Mutating a minibinder against a Planctomycetales nucleotidyltransferase

The starting design is a 63-residue minibinder that lays two helices against a nucleotidyltransferase from a Planctomycetales bacterium. Its second helix makes most of the contacts, meeting aromatic side chains along its middle and charged ones to either side. All structures and binding effects described here are computed, not measured.

Target sequence: MKGDFIPLWPSAGVLPPVDVIEPTSQARSPYRITLTDLVLRFATSVDRCRILDGLLRYRKALHSAGLSKGFQWIDGSFLENVELIRGRSPGDIDVVTFFELPSGTTEFDLDREHPNLFDHAFVKATYFVDSYPQNLDTPPNELVWWSSYWYGVWSHQRDSLLWKGFLSIDLDIADDLDASLQLVKLTKEVESS

Starting binder sequence: SKVEKLEEILEVIERFARQMKRVLRRVEENGGKFTDKEEIELLVLLHRFRKQVSHFEKSLKEN

Predicted complex (target, then binder):
Amino acid sequence: MKGDFIPLWPSAGVLPPVDVIEPTSQARSPYRITLTDLVLRFATSVDRCRILDGLLRYRKALHSAGLSKGFQWIDGSFLENVELIRGRSPGDIDVVTFFELPSGTTEFDLDREHPNLFDHAFVKATYFVDSYPQNLDTPPNELVWWSSYWYGVWSHQRDSLLWKGFLSIDLDIADDLDASLQLVKLTKEVESS
Amino acid sequence: SKVEKLEEILEVIERFARQMKRVLRRVEENGGKFTDKEEIELLVLLHRFRKQVSHFEKSLKEN
């Protein structure tokens, strides 16, 4: 079953955060999409394909560490039409990973056993992801605060403060194989153009 | 044991220090200016470190 639809870019080159005609509707940011939807929409250049491959490898590392329940918010200039608006390619992708702890594991066990996955510089160098982990077992009042913080950070274009939309993808592994196969196909297409 | 717990928190402190040094180095290379992403990185890094210290304190109270 398909998730939400990724809106087209308007002239401003950002995803619309809400339906302007019905601004309270549930058809709003973050748009709940599949990993395959992300790949199909954004694998449009060699640089974008490289970043998406990094994201897929990052997800595989998370899954191997037992982090397979939760969701990820995808944002940053990667979701913008930066080629047209700024004349450049994106350099990375911003990801907040909202994860549930694996059964019988504490957050501190994860940090000890997988320190590189929680090292922002390592993840960025290895996977091209600006990574922000968010433990879903955080007490509710703190989780509300952090979720509001993340929403605020990702909902505005940095320089203009233009309100923009972003995406949500399930952390579950179910779609990763299909997304990977589509990325291989699309990578060959962009490399041969 | 308390020795093992002390060794664990020491490793946490050393990782935190290395991560902070990398942030500082990038800020210095940018003429002393923090970007928004570096401010977010610092906030998250401090938050995670604070949680580790709190966990260590609690572990010292438990037998």
């Amino acid at each position: 079953m398909k998730g939400d639809f990724i809106p087209l870019w308007p002239s401003a080159g950002v995803l619309p955060p809400v339906d302007v005609i019905e601004p309270t509707s549930q058809a709003r940011s973050p748009y709940r999409i599949t990993l395959t939807d992300l790949v199909l929409r954004f694998a449009t250049s060699v640089d974008r394909c490289r970043i998406l491959d990094g994201l897929l490898r990052y997800r595989k590392a998370l899954h191997s560490a037992g982090l397979s329940k939760g969701f990820q918010w995808i944002d940053g200039s990667f979701l913008e039409n930066v080629e047209l608006i700024r004349g450049r390619s994106p350099g990375d992708i911003d990801v907040v990973t909202f994860f549930e702890l694996p059964s019988g594991t504490t957050e501190f066990d994860l940090d000890r056993e997988h320190p590189n996955l929680f090292d922002h510089a390592f993840v960025k160098a290895t996977y091209f992801v600006d990574s922000y982990p968010q433990n879903l077992d955080t007490p509710p009042n703190e989780l509300v605060w952090w979720s509001s913080y993340w929403y605020g950070v990702w909902s505005h274009q940095r320089d203009s403060l233009l309100w923009k939309g972003f995406l949500s993808i399930d952390l579950d592994i179910a779609d990763d194989l299909d997304a990977s196969l589509q990325l291989v196909k699309l990578t060959k297409e962009v490399e041969s153009s | 044991s308390k020795v093992e717990k002390l060794e664990e928190i020491l490793e946490v402190i050393e990782r935190f220090a290395r991560q902070m040094k990398r942030v500082l180095r990038r800020v210095e290379e940018n003429g002393g200016k923090f970007t928004d992403k570096e401010e977010i990185e610092l906030l998250v890094l401090l938050h995670r470190f604070r949680k580790q210290v709190s966990h260590f304190e609690k572990s010292l109270k438990e037998n």

Each mutant is made from the best design so far, called the template, and compared with it. Residues numbered up to 63 below are the binder's, and higher numbers are the target's.

1. E41 touches the target's H120, K51 pairs with E107, and Q52 meets F108 and D111. How do E to H at position 41, K to H at 51 and Q to K at 52 affect recognition? Predicted recognition is essentially the same, so the template stays. H41 still touches H120, H51 hydrogen-bonds to E107, and K52 pairs with D111, so the salt bridge gained may offset the one lost.

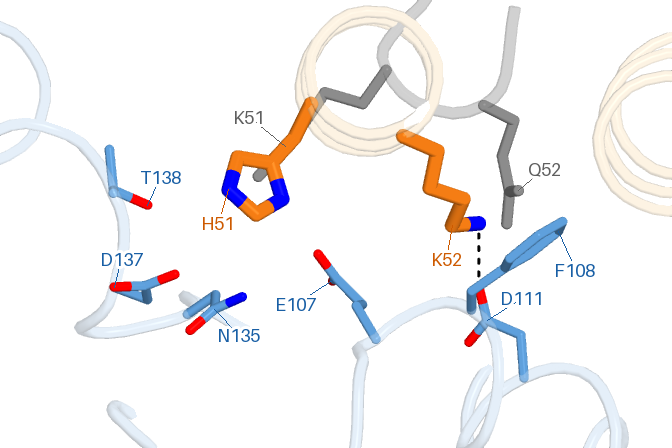
K to H at 51 and Q to K at 52 near target E107, F108 and D111, with old side chains gray, new ones orange and target residues blue. Throughout, dashed lines are the polar contacts of just the one model drawn; the description keeps to bonds found in a majority of the models.

2. Q19 rests on the target's D119, I40 on Y132, W150 and V153, and E41 on H120. With Q to H at position 19, I to V at 40 and E to N at 41, does the mutant bind more tightly? No, it is predicted to bind less tightly. The packing partners remain, but the hydrogen bond to H120 goes, and valine may fill the aromatic patch less well.

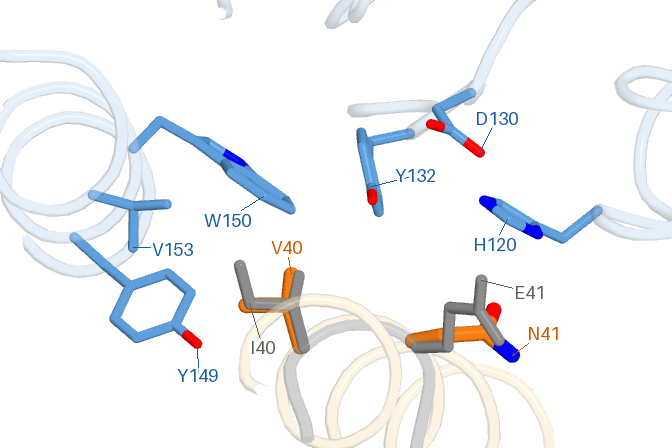
I to V at 40 and E to N at 41 near target H120, Y132, W150 and V153.

3. L43, V44 and H47 together cover the target's W146, Y149 and W150. Is binding up, down or flat after L to M at position 43, V to I at 44 and H to M at 47? Down, in the prediction. The mutant cannot be placed reliably, so there are no contacts to explain the loss.

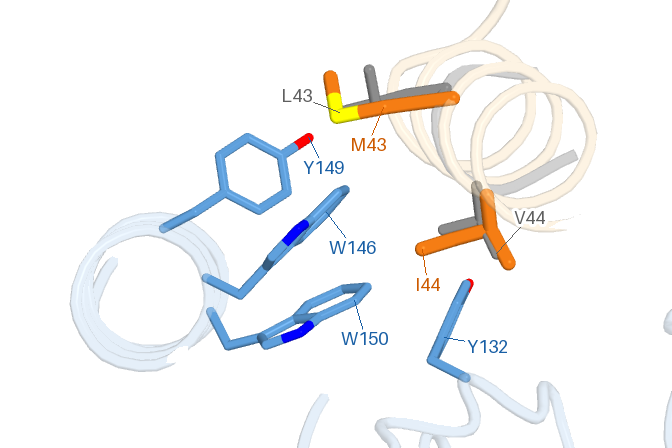
L to M at 43 and V to I at 44 near target W146, Y149 and W150.

4. D36 pairs with the target's R158, I40 sits on the aromatic patch, and R48 bridges E107 and D111. Do D to E at position 36, I to L at 40 and R to Y at 48 tighten the hold? Seemingly not; the modelled grip loosens. The binding geometry is uncertain, and no single mutation can be blamed.

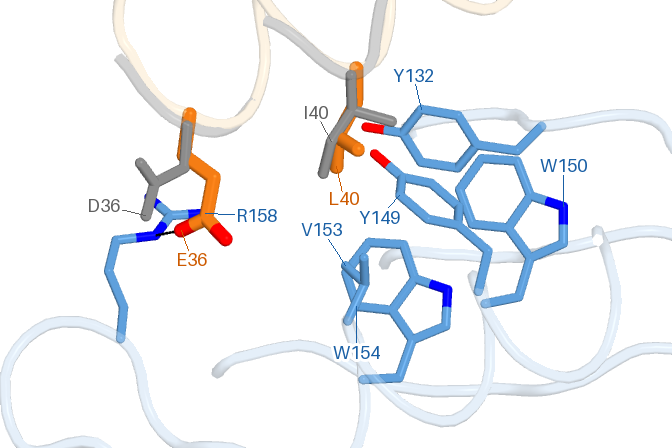
I to L at 40 and D to E at 36 near target Y132, W150 and R158.

5. R22 pairs with the target's D119, K37 with D92, D94 and D130, and R48 with E107 and D111. What do R to H at position 22, K to R at 37 and R to Y at 48 do to affinity? They leave predicted affinity about unchanged. Several salt bridges go, but R37 keeps D94 and D130, Y48 hydrogen-bonds to D111, and a new bridge from R15 to D111 may compensate.

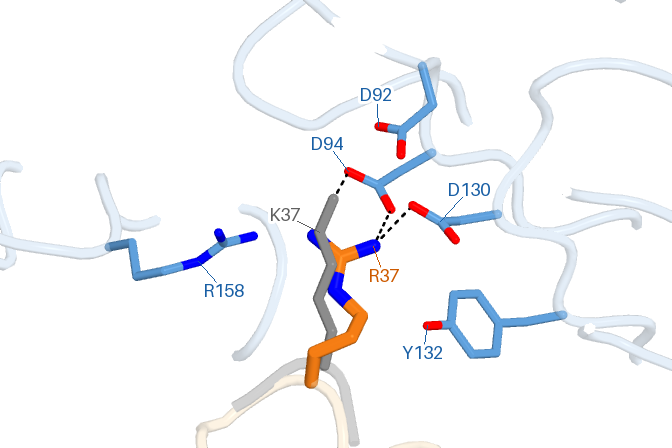
K to R at 37 near target D92, D94, D130 and R158.

6. R15 leans on the target's P115, I40 on Y132, W150 and V153, and L43 on W146 and Y149. Is affinity gained or lost with R to Y at position 15, I to S at 40 and L to F at 43? Much predicted affinity is lost. No dependable structure emerges, though small, polar serine would plausibly suit the hydrophobic site of I40 poorly.

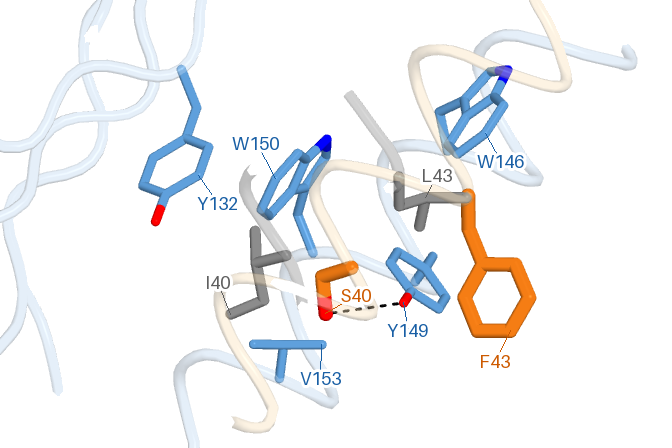
I to S at 40 and L to F at 43 near target Y132, W146, Y149 and W150.

7. H55 lies against the target's F108. How does H to F at position 55 affect recognition? Predicted recognition improves greatly, and this mutant becomes the template. F55 keeps the contact, while the first helix adds I9 against F108, V12 against R112 and a hydrogen bond from R15 to the D111 backbone. A nonpolar ring probably suits F108 better than histidine does, helping both helices close around it.

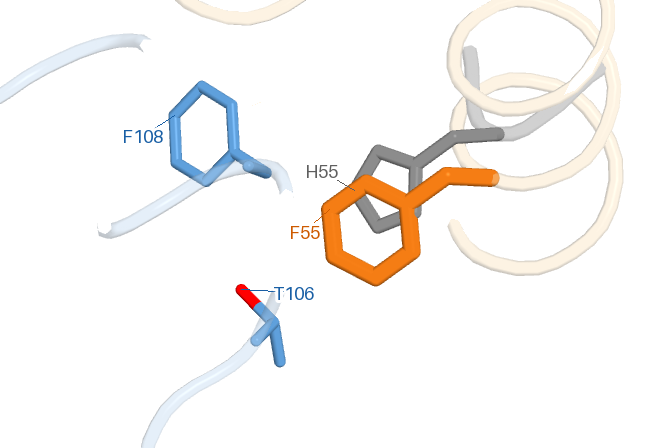
H to F at 55 near target T106 and F108.

8. In this template, I9 touches the target's F108, H47 meets E142 and W146, and K51 pairs with E107. Is binding tighter with I to V at position 9, H to Y at 47 and K to R at 51? Yes, it is predicted to be tighter, and all three mutations carry forward. Each residue keeps its partners, so the contacts leave the gain unexplained, though tyrosine's larger ring may cover W146 better.

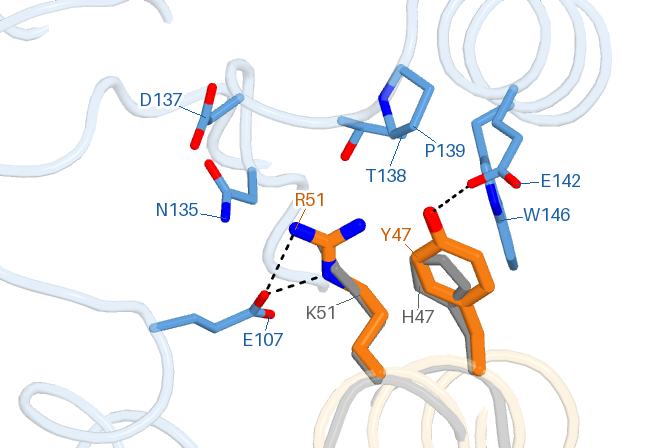
K to R at 51 and H to Y at 47 near target E107, E142 and W146.

9. F16 rests against the target's D111. Is binding up, down or flat after F to W at position 16? Computed binding goes down, so F16 stays. W16 adds a hydrogen bond to D111 and reaches F118, but the bulkier ring may cost more to accommodate than those contacts repay.

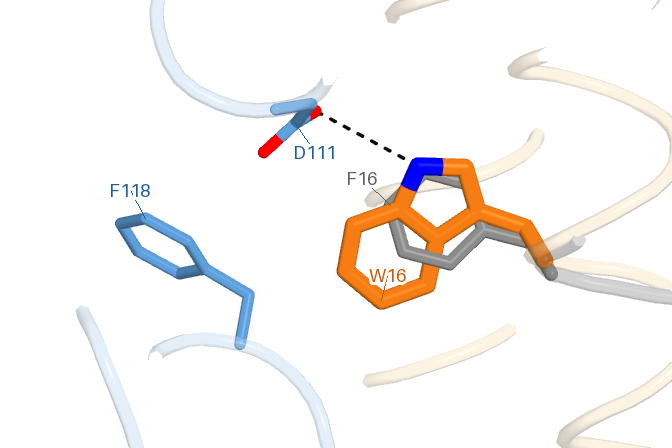
F to W at 16 near target D111 and F118.

10. V12 touches the target's F108 and R112, while I13 and S59 have no lasting contact. Do V to I at position 12, I to L at 13 and S to V at 59 give a firmer hold? Seemingly yes, by prediction, and this becomes the template. I12 also reaches D111, although R48 leaves P133 and Q52 leaves F108. Fuller packing at 12 is a plausible cause, but the other mutations could help within the binder.

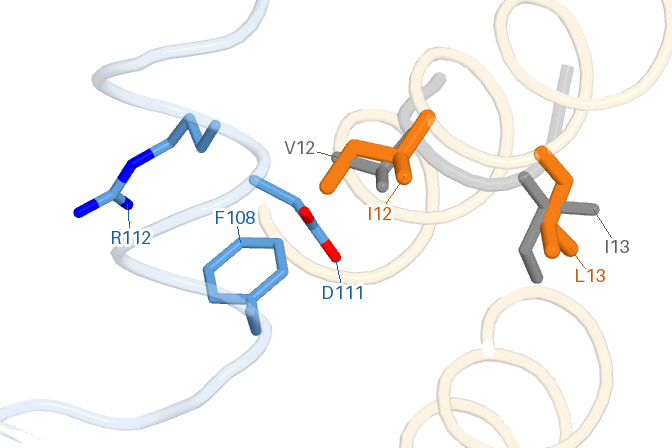
V to I at 12 and I to L at 13 near target F108, D111 and R112.

11. E62 lies in the binder's tail, without a regular target partner. What does E to S at position 62 do to affinity? It leaves computed affinity about the same, and the template stands. S62 is equally unengaged, which probably explains why.

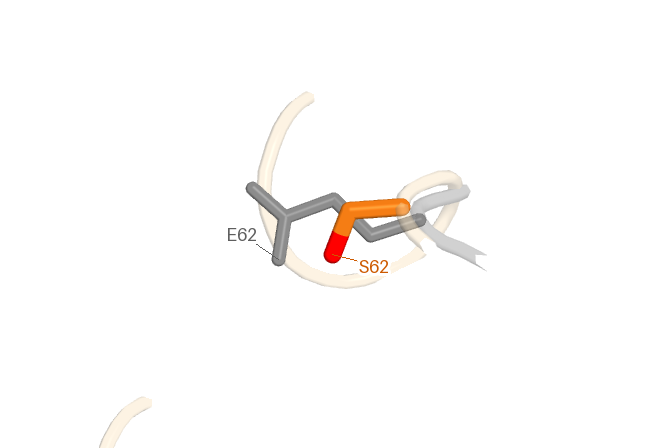
E to S at 62, with no target residue close enough to draw.

12. D36 pairs with the target's R158, E41 touches H120, and Y47 hydrogen-bonds to E142 while lying on W146. Is affinity gained or lost with D to N at position 36, E to D at 41 and Y to W at 47? Predicted affinity is lost. N36 releases R158, D41 turns to Y132, and W47 adds packing against T138 but drops the hydrogen bond. Any of the lost interactions could matter.

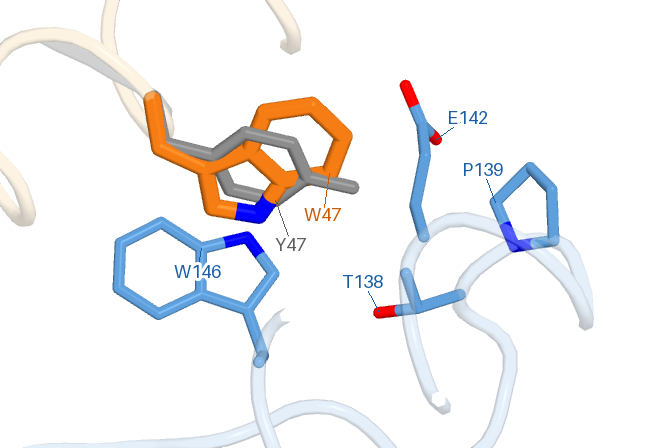
Y to W at 47 near target T138, E142 and W146.

13. L46 is on the second helix but makes no persistent target contact. How does L to A at position 46 affect recognition? Modelled recognition looks essentially the same, and L46 stays. Alanine finds no partner either, suggesting that the interface needs no bulk here.

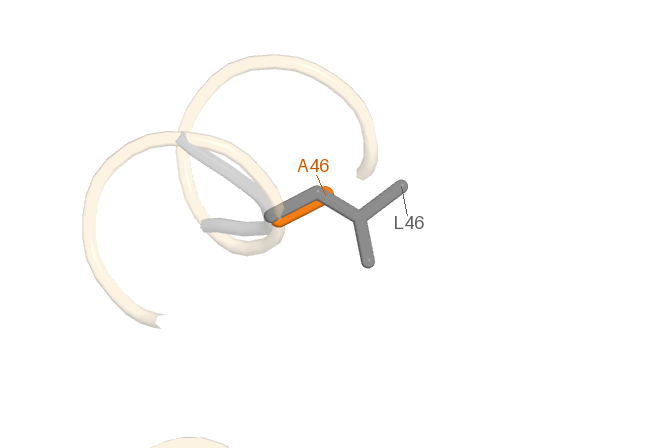
L to A at 46, with no target residue close enough to draw.

14. R26, R50 and V53 have no stable target partners. Is binding tighter with R to E at position 26, R to K at 50 and V to A at 53? No, it is predicted to be about as tight, so the template holds. The replacements also stay out of the interface, and K37 regains the target's D92 without evident benefit.

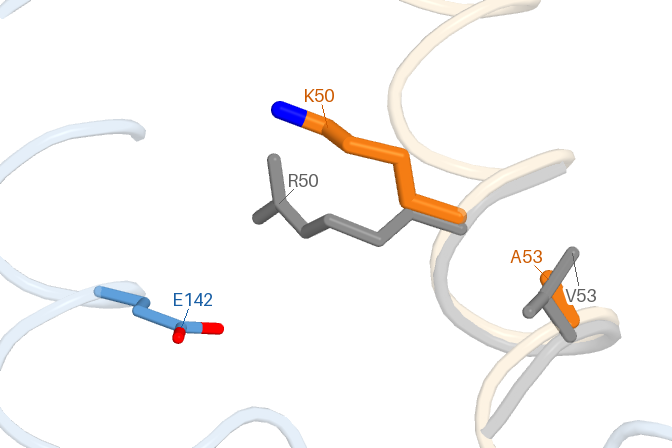
R to K at 50 and V to A at 53 near target E142.

15. I12 meets the target's F108, D111 and R112, R22 pairs with D119, and V44 touches W146 and W150. Is binding up, down or flat after I to Q at position 12, R to Y at 22 and V to I at 44? Far down, as computed. Q12 and I44 keep the same neighbours, but Y22 loses D119 and F16 leaves D111. Since mutant 5 tolerates losing the D119 bridge, a polar amide beside F108 or crowding at 44 seems the likelier cause.

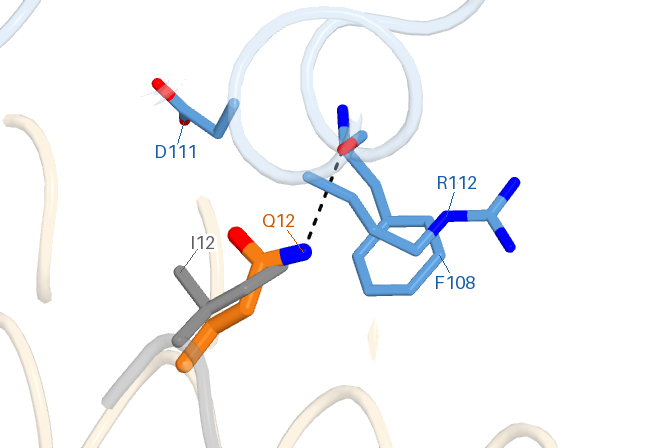
I to Q at 12 near target F108, D111 and R112.

16. I12 and R15 both touch the target's D111, and Y47 engages E142 and W146. Do I to V at position 12, R to F at 15 and Y to K at 47 strengthen the hold? Seemingly not; the predicted grip loosens sharply. V12 and F15 both lose D111, while K47 trades E142 for hydrogen bonds to Q134 and the P133 backbone. Losing the R15 hydrogen bond and the ring against W146 may each contribute.

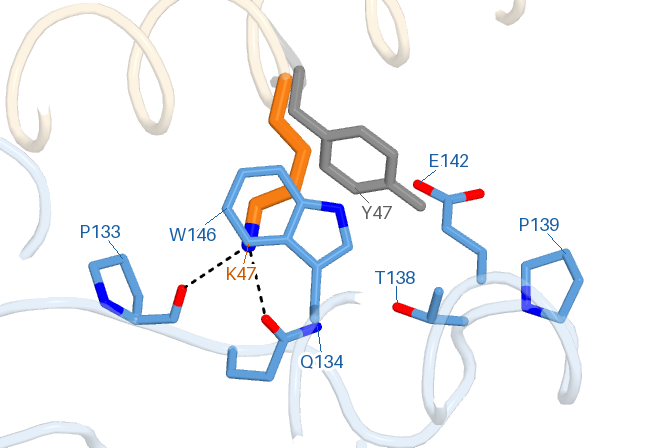
Y to K at 47 near target P133, Q134, E142 and W146.

17. E29, on the first helix, does not consistently reach the target. What does E to A at position 29 do to affinity? It leaves expected affinity about unchanged and is not kept. A29 also lacks a partner, so this charge appears dispensable.

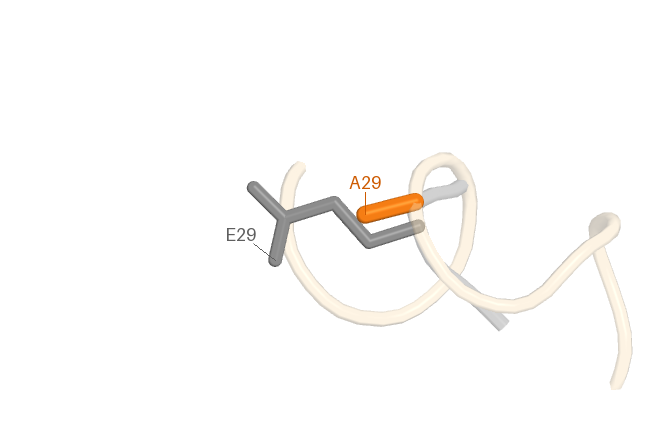
E to A at 29, with no target residue close enough to draw.

18. E41 lies against the target's H120. Does E to A at position 41 gain or lose affinity? It loses predicted affinity, even though K37 regains D92. Alanine no longer reaches H120, suggesting that a longer side chain is useful here.

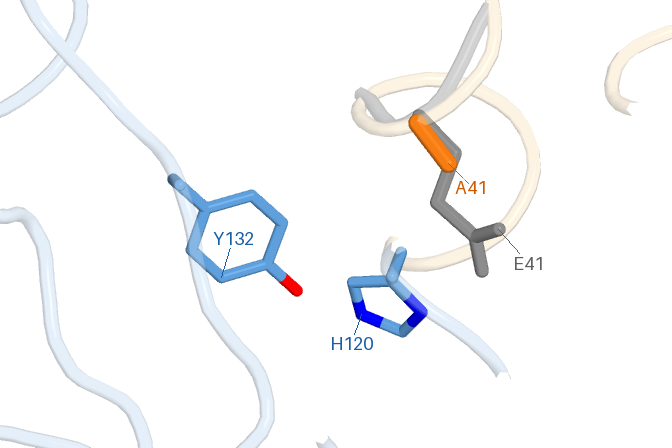
E to A at 41 near target H120 and Y132.

The best design is mutant 10, which is predicted to bind far better than the start. It carries V9, I12, L13, Y47, R51, F55 and V59, accumulated through mutants 7, 8 and 10.

Final binder sequence: SKVEKLEEVLEILERFARQMKRVLRRVEENGGKFTDKEEIELLVLLYRFRRQVSFFEKVLKEN

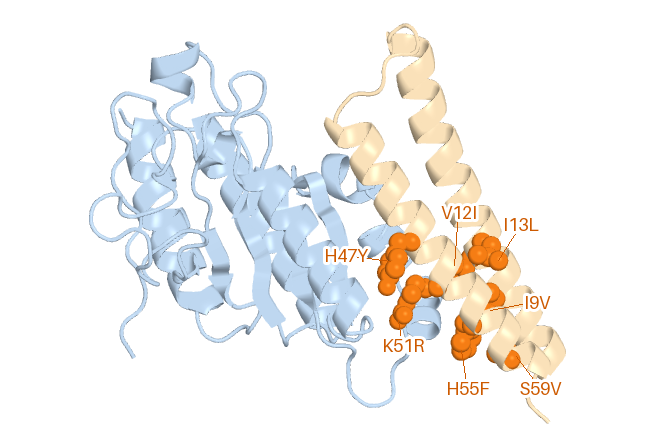
The final complex, with the target pale blue, the binder pale orange and side chains that differ from the start as orange spheres.

The predictions favor a binder that surrounds the target's F108 with nonpolar side chains. Phenylalanine at 55 has the clearest support, while isoleucine at 12 appears in a successful combination. Along the second helix, they favor keeping I40, L43 and V44 on the aromatic patch, a tyrosine at 47 that meets both E142 and W146, and a side chain at 41 long enough to reach H120. Around these, the best design matches charges: R22, K37, R48 and R51 face target acids, E8 and D36 face target arginines, and R15 hydrogen-bonds to the D111 backbone.

The predictions argue directly against tryptophan at 16 and alanine at 41. They also disfavor polar residues at 12 or 40, aromatics at 15, isoleucine at 44 and even conservative replacements of I40, though that evidence comes only from combined mutations. Changes at 26, 29, 46, 50, 53 and 62 make little predicted difference.